The target was alkylmercury lyase from Granulosicoccus sp., a member of an enzyme family that cleaves carbon–mercury bonds. The binder, a nanobody, was modelled against a site formed mostly by loops.

Target sequence: MLIQLLVFEGCPMAEPARENLKEALTTCGIDTFEEIDILDSKSPEELRGWGSPTILVNGQDISGHKKGGGVSCRIYNMPGGVPDVQSIVNSLRNNAQ

Starting nanobody sequence: QVQLVETGGGLVQPGGSLKLSCAASGSTSSIIMEGWYRQAPGKQRELVATMSKDGGTYSEDSVKGRFTISRDNAKNTVYLQMNSLKPEDTAVYYCNAFDGGYDRRHYWGQGTQVTVSS

In silico complex, binder last:
Amino acid sequence: MLIQLLVFEGCPMAEPARENLKEALTTCGIDTFEEIDILDSKSPEELRGWGSPTILVNGQDISGHKKGGGVSCRIYNMPGGVPDVQSIVNSLRNNAQ
Amino acid sequence: QVQLVETGGGLVQPGGSLKLSCAASGSTSSIIMEGWYRQAPGKQRELVATMSKDGGTYSEDSVKGRFTISRDNAKNTVYLQMNSLKPEDTAVYYCNAFDGGYDRRHYWGQGTQVTVSS
């Protein structure tokens, strides 16, 4: 299962999302994920259609959003402004084999 | 090469209101995130409110419902409307913008003092 956190350094929502992802991973017994800076010149250009923060599980956004908005900061319509721990846990469990 | 200038700080009584302004100048076309931070004496700088380029906004729980971030694109100016001010809101308020272009850096204003005291 491939888990990616897409962020850019200047996004103030990146750290709250990272914290929630780490908590969800711990709850599911998963100890690794890939963090990608989508503004880094060495990062895959195809990932720059996602905003920060974005959590992909096997290449799919956990909230069901589609790529295409250009680089921006995503502010989610939920408490905390980022994907909550339970939403992430649900997505991880739905993708577990 | 972005310059940010905050105005609107001052002394106000508890329960009062202030509106902070952050005028941006220079090469602003690559700015992808704007926000307000504050720093009280002896504390770390903390996020107050932020706005994405597409108009989404977020405010920290301690100010949610009392502070509103907004933008006037024609004036290239970001605002923080602060209502129901409390002594705990006393701090230096900083405007921040993030350039997502070649520089990939934060720009900060000089800060404006807000003091809430009777």
């Amino acid at each position: 299962m491939l888990i990616q956190l897409l962020v850019f350094e200047g996004c103030p929502m990146a750290e709250p999302a990272r914290e929630n992802l780490k908590e969800a991973l711990t709850t599911c017994g998963i100890d690794t994920f890939e963090e990608i800076d989508i503004l880094d010149s060495k990062s895959p250009e195809e990932l720059r259609g996602w905003g920060s923060p974005t959590i992909l599980v096997n290449g799919q956004d956990i909230s069901g959003h589609k790529k295409g908005g250009g680089v921006s900061c995503r502010i989610y319509n939920m408490p905390g402004g980022v994907p909550d721990v339970q939403s992430i846990v649900n997505s991880l469990r739905n993708n577990a084999q | 090469q972005v310059q940010l200038v905050e105005t609107g700080g001052g002394l106000v009584q508890p329960g009062g209101s202030l509106k902070l302004s952050c005028a941006a100048s220079g090469s602003t076309s690559s700015i992808i995130m704007e926000g307000w931070y504050r720093q009280a004496p002896g504390k770390q700088r903390e996020l107050v409110a932020t706005m994405s380029k597409d108009g989404g906004t977020y405010s920290e729980d301690s100010v949610k419902g009392r502070f509103t971030i907004s933008r006037d694109n024609a004036k290239n100016t970001v605002y923080l409307q602060m209502n129901s001010l409390k002594p705990e809101d006393t701090a230096v308020y900083y405007c921040n913008a993030f350039d997502g272009g070649y520089d990939r850096r934060h720009y900060w204003g000089q800060g404006t003092q807000v003091t809430v005291s009777s």

All structures and binding changes described here were computed, and none was measured experimentally. In the starting complex, binder CDR1 lay against target F8, P12 and C73, CDR2 against M13, C73, I75, G80 and G81, and CDR3 against F8, G10 and L39. Every substitution was in the binder, and each design was made from, and compared with, the best design so far.

Design 1 carried T57V in CDR2, where the threonine only grazed target I75. Exchanging its hydroxyl for a methyl was predicted to be tolerated, without benefit, and T57 was retained. The variant could not be placed reliably on the target, so its contacts were unknown.

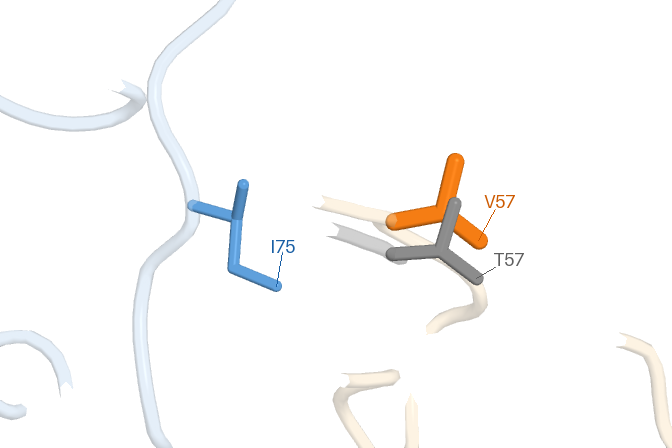
T57V near target I75, with the old side chain in gray, the new one in orange and the target in blue. Only one of the repeated predictions is pictured each time, with dashes for its possible hydrogen bonds; only those that persist from model to model count as bonds in the text.

Design 2 introduced R104N in CDR3, where the arginine lay against target L39 and hydrogen-bonded to its backbone. The modelled interaction got weaker, and the substitution was dropped. No dependable pose emerged, but asparagine may have been too short to reach L39.

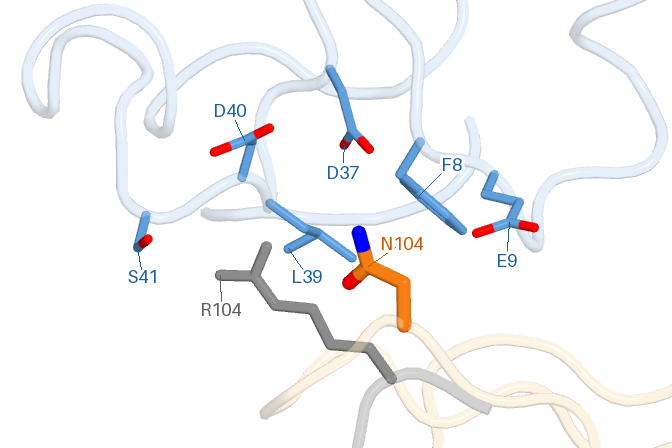
R104N superimposed on the earlier pose, with target residues including D37, L39 and D40.

Design 3 combined I32F+R104L+H106D. Binder I32, in CDR1, had contacted target F8, while binder R104 and H106 had met target L39 and G10, respectively. The combination underperformed in silico and was set aside. Its placement was uncertain, and no single substitution could be held responsible.

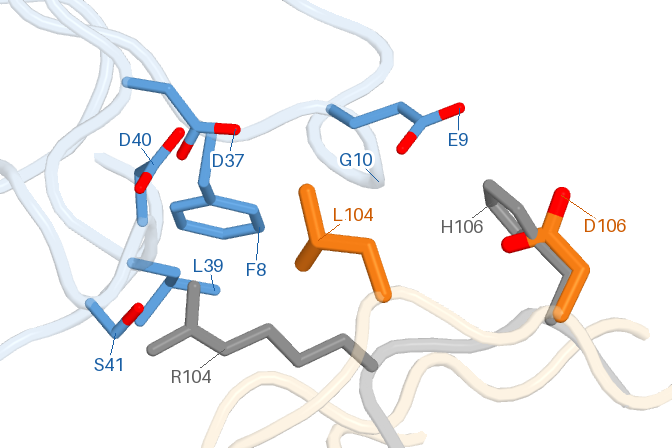
R104L and H106D superimposed on the earlier pose, near target F8, G10 and L39.

In design 4, S52V replaced a CDR2 serine that rested against target C73. Predicted binding was essentially unchanged, so serine stayed. Valine reached target I75 as well as C73, but the added contact brought no evident advantage.

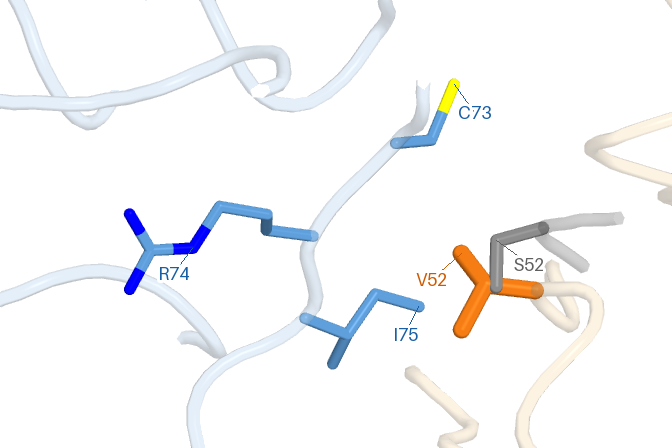
S52V beside target C73, R74 and I75.

Design 5 made T50I in CDR2, where threonine only brushed target P12, M13 and I75. It outperformed the starting nanobody in silico and became the best design so far. Isoleucine packed against those same residues, suggesting that a larger, fully nonpolar side chain filled a hydrophobic space that threonine had left loosely occupied.

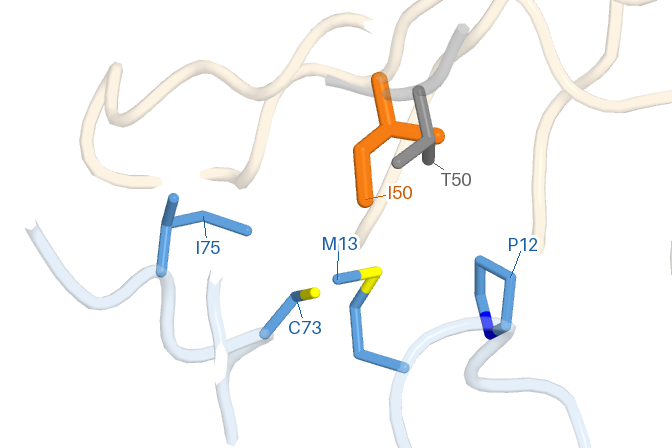
T50I among target P12, M13, C73 and I75.

Design 6 placed G100E in CDR3, at a glycine in marginal contact with target L39. The substitution was computed to be neutral and was not kept. Glutamate also only skimmed L39, consistent with a charged group having little to offer a leucine side chain.

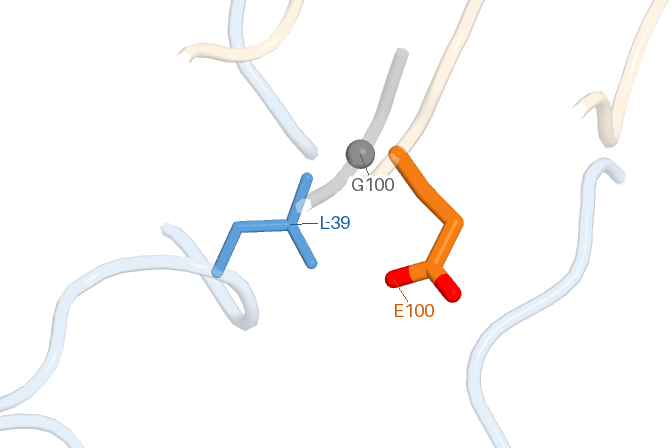
G100E next to target L39.

Design 7 carried F98W, enlarging a CDR3 ring that lay against target F8, G10 and L39. The variant was expected to be a weaker binder and was discarded. It had no reliable pose, although the bulkier indole may have been difficult to accommodate.

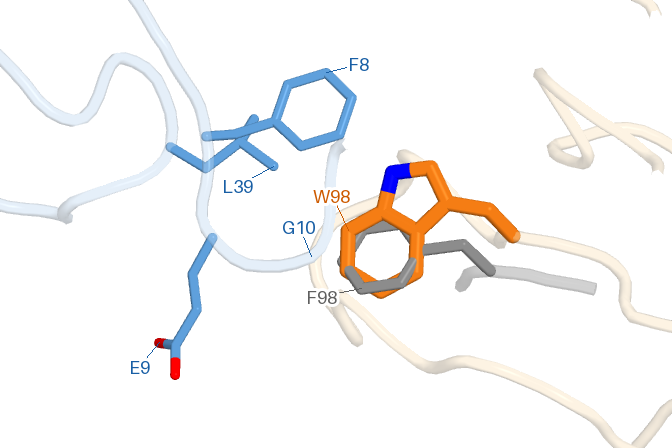
F98W with target F8, E9, G10 and L39.

In design 8, F98G removed the same ring from its place against target F8, G10 and L39. This was predicted to be severely damaging, and phenylalanine remained. The new arrangement was unresolved, but losing the side chain plausibly removed important nonpolar packing.

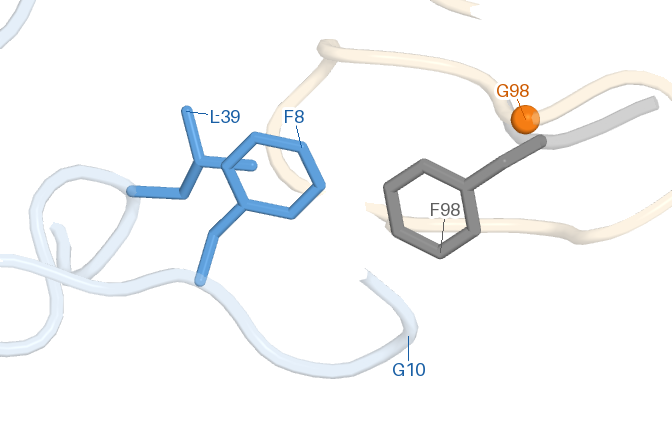
F98G with target F8, G10 and L39.

Design 9 combined I32F+I50T+D54G. Binder I32 had touched target F8, binder I50 had packed against target P12, M13 and I75, and D54 in CDR2 had no consistent partner. The modelled interaction got much weaker, and none of the substitutions was kept. No trustworthy pose was obtained. Reversing T50I probably contributed, but the effects of I32F and D54G could not be separated out.

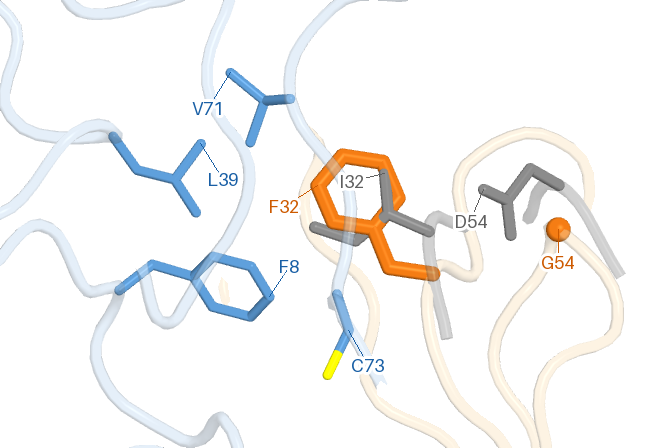
I32F and D54G, shown with target F8, L39, V71 and C73.

Design 10 introduced G100V at the glycine that just reached target L39. The substitution was computed to be favorable and was carried forward with T50I. Valine packed against target L39 and V71, probably supplying the hydrophobic surface that neither glycine nor glutamate had offered. Elsewhere, binder I32 gained target S72, binder S52 shifted from target C73 to I75, and framework K64 formed a hydrogen bond to the backbone of target P79. Binder L47 and Y58 lost contact with target P12 and I75, respectively, so the effect may not have been purely local.

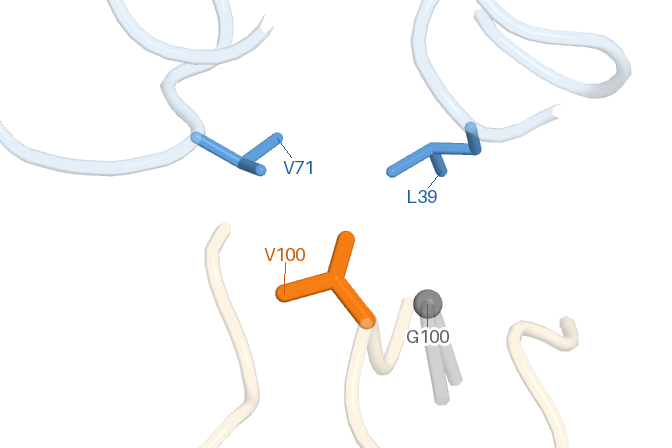
G100V beside target L39 and V71.

Design 11 combined I32V+M33L+F98L. At this stage binder I32 contacted target F8 and S72, binder M33 contacted target P12 and C73, and binder F98 contacted target F8. The variant was expected to be a stronger binder and became the best design so far. L33 and L98 kept their predecessors' partners, whereas V32 only lightly touched target F8, V71, S72 and C73. Framework L47 regained target P12, and binder V100 gained target F8. The more compact side chains may have let the surfaces settle together, although the gain could be assigned only to the set.

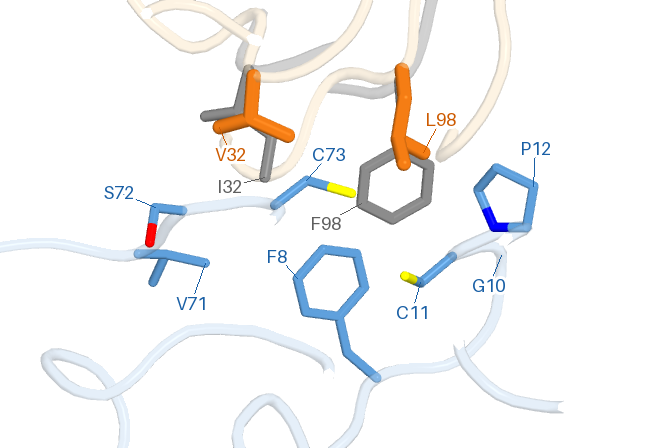
I32V and F98L amid target residues including F8, G10, S72 and C73.

In design 12, L98G removed the leucine resting on target F8. The variant underperformed by a wide margin in silico and was dropped. Glycine made no lasting target contact, and binder L47 lost target P12. Together with F98G and F98W, this suggested that the position needed a hydrophobic side chain of substantial but limited size.

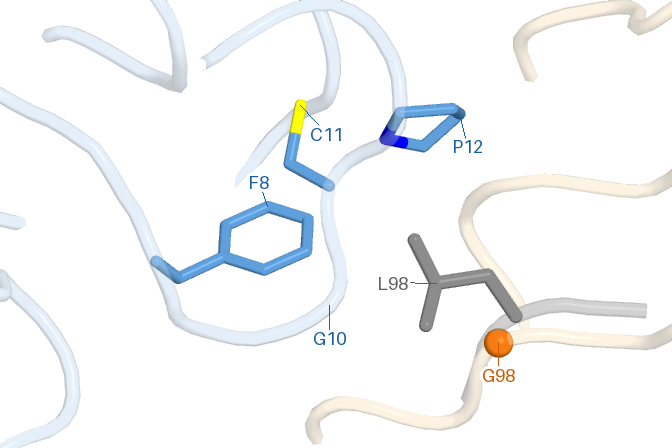
L98G near target F8, G10, C11 and P12.

Design 13 made Y58S in CDR2, where tyrosine lay against target M13 and G80. The change was computed to be unfavorable, and tyrosine was kept. Serine made only glancing contact with target I75, G80 and G81, and was probably too small to cover the surface beneath the ring.

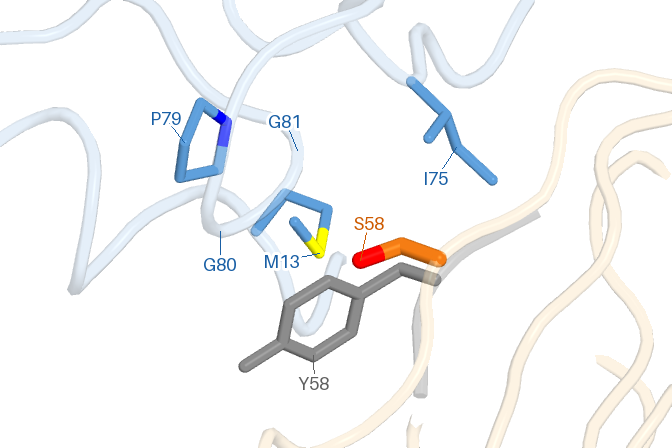
Y58S with target M13, I75, P79, G80 and G81.

Design 14 carried L33N, at the CDR1 leucine packed against target P12 and C73. It was expected to be a much weaker binder and was not retained. Asparagine kept C73 but lost P12, as did binder L47. Because asparagine is close to leucine in size, the likely cause was a polar amide poorly suited to the nonpolar proline ring.

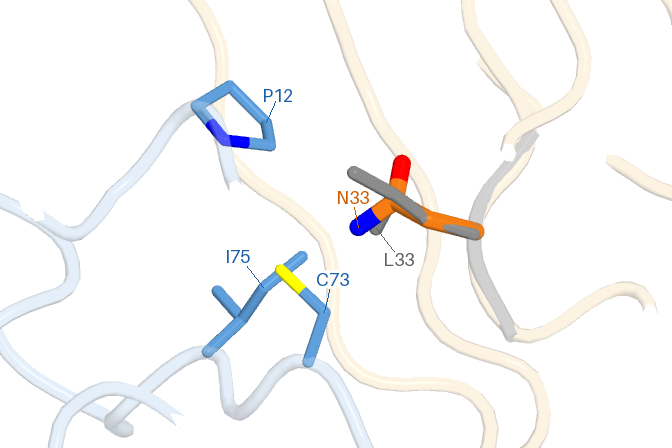
L33N beside target P12, C73 and I75.

In design 15, Y58V replaced the tyrosine contacting target M13 and G80. The modelled interaction weakened, so Y58 again stayed. Valine preserved those contacts and added target I75, while binder L47 lost target P12. The local contacts did not explain the result, although both replacements of Y58 were consistent with a preference for a broad aromatic ring.

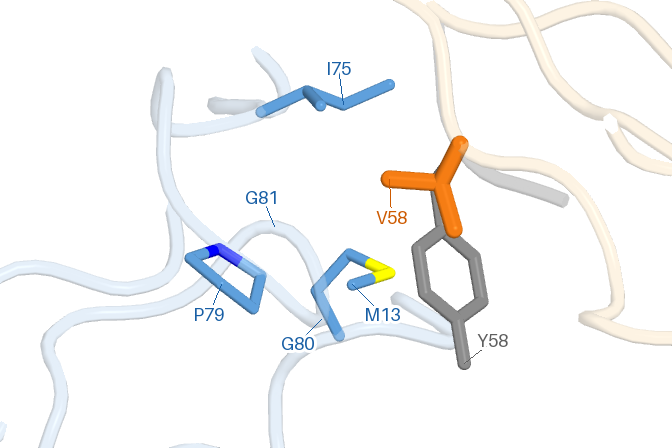
Y58V with target M13, I75, P79, G80 and G81.

Design 16 introduced I50P, where isoleucine now packed against target M13 and I75. The substitution was predicted to be damaging and was discarded. Proline held only I75. Its shorter reach probably cost the M13 contact, and its constrained backbone may also have disturbed the binder's strand.

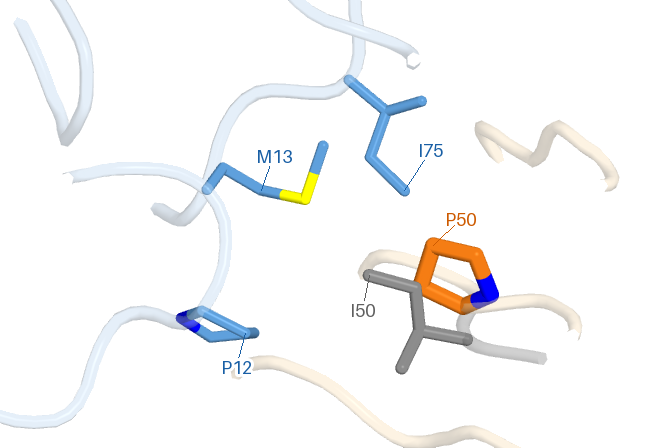
I50P among target P12, M13 and I75.

Design 17 made R104K, at an arginine that by then had no persistent target contact. The change was predicted to be advantageous and was carried forward. Lysine had no regular partner on the target either, so direct contacts did not account for the gain. It preserved the positive charge that R104N had removed, but that earlier comparison had been made while arginine still engaged target L39.

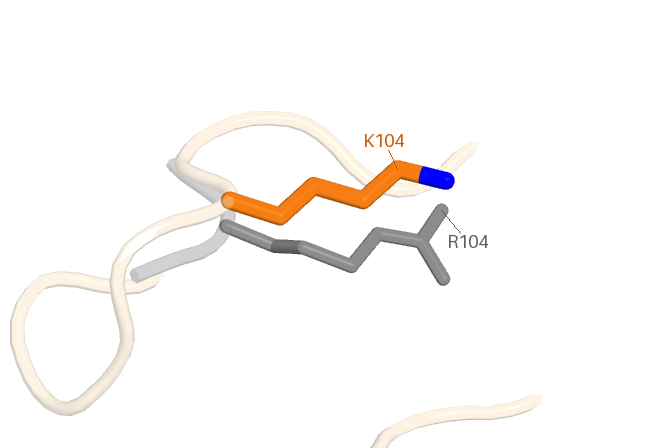
R104K, with no target residue near enough to be drawn.

Design 18 carried V100M, replacing the valine set against target F8, L39 and V71. It underperformed in silico, and valine was retained. Methionine kept F8 and V71 but lost L39. Binder V32 also lost packing against target S72 and C73, and binder L98 lost target G10. The longer, flexible chain may have displaced neighbors that the compact valine allowed to sit close.

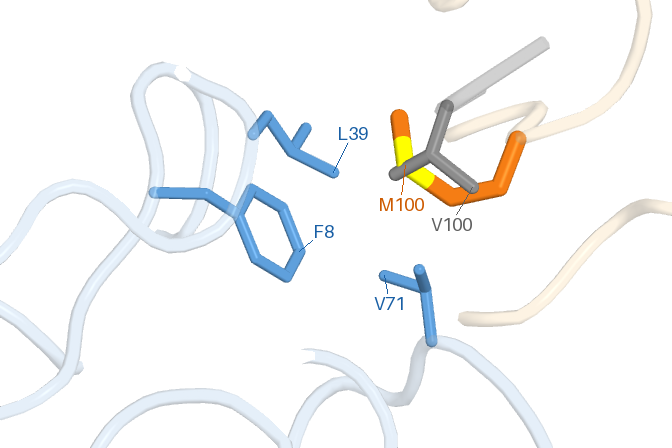
V100M beside target F8, L39 and V71.

In design 19, S52P replaced the serine then touching target I75. The substitution was computed to be unfavorable and was not kept. Proline contacted target C73 and I75, and binder Y58 gained target I75 and G81. However, binder V32 lost target S72 and C73, and binder L33 lost target I75. Since valine had been tolerated here earlier, proline's rigidity may have shifted CDR2 at the expense of CDR1 packing.

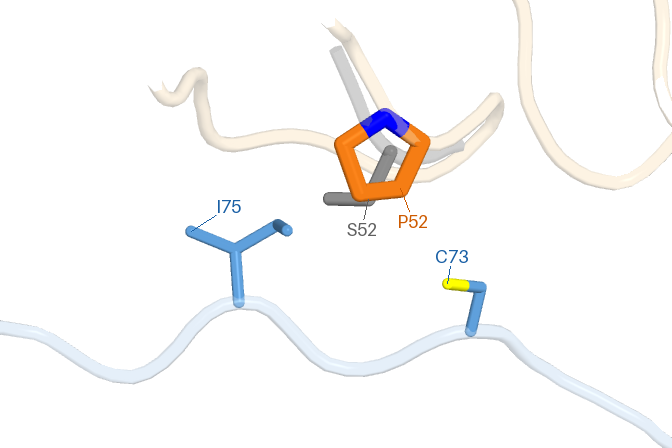
S52P next to target C73 and I75.

The best design overall was design 17, which carried I32V+M33L+T50I+F98L+G100V+R104K. It was expected to be a much stronger binder than the starting nanobody, and its interface was modelled with confidence.

Final nanobody sequence: QVQLVETGGGLVQPGGSLKLSCAASGSTSSIVLEGWYRQAPGKQRELVAIMSKDGGTYSEDSVKGRFTISRDNAKNTVYLQMNSLKPEDTAVYYCNALDVGYDKRHYWGQGTQVTVSS

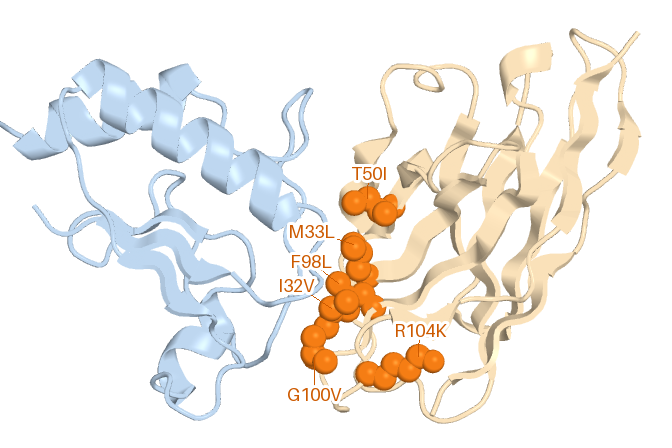
The final complex, with the target in pale blue, the binder in pale orange and side chains differing from the start as orange spheres.

For this target, the predictions favored closely fitted hydrophobic side chains. Binder L33 covered target P12, C73 and I75, binder I50 met target M13 and I75, and the aromatic binder Y58 lay against target M13 and G80. In CDR3, a medium-sized L98 suited target F8 and G10, and a short, branched V100 suited target F8, L39 and V71. Binder V32, L47 and S52 supplied further packing, while binder K64 and H106 hydrogen-bonded to the target backbone at P79 and G10. V32, L33 and L98 were favored over the starting residues as a group, and lysine was preferred to arginine at binder position 104 for no evident structural reason. The predictions argued against glycine or tryptophan at binder position 98, a polar amide at 33, small replacements for Y58, the longer methionine at 100, and proline at 50 or 52.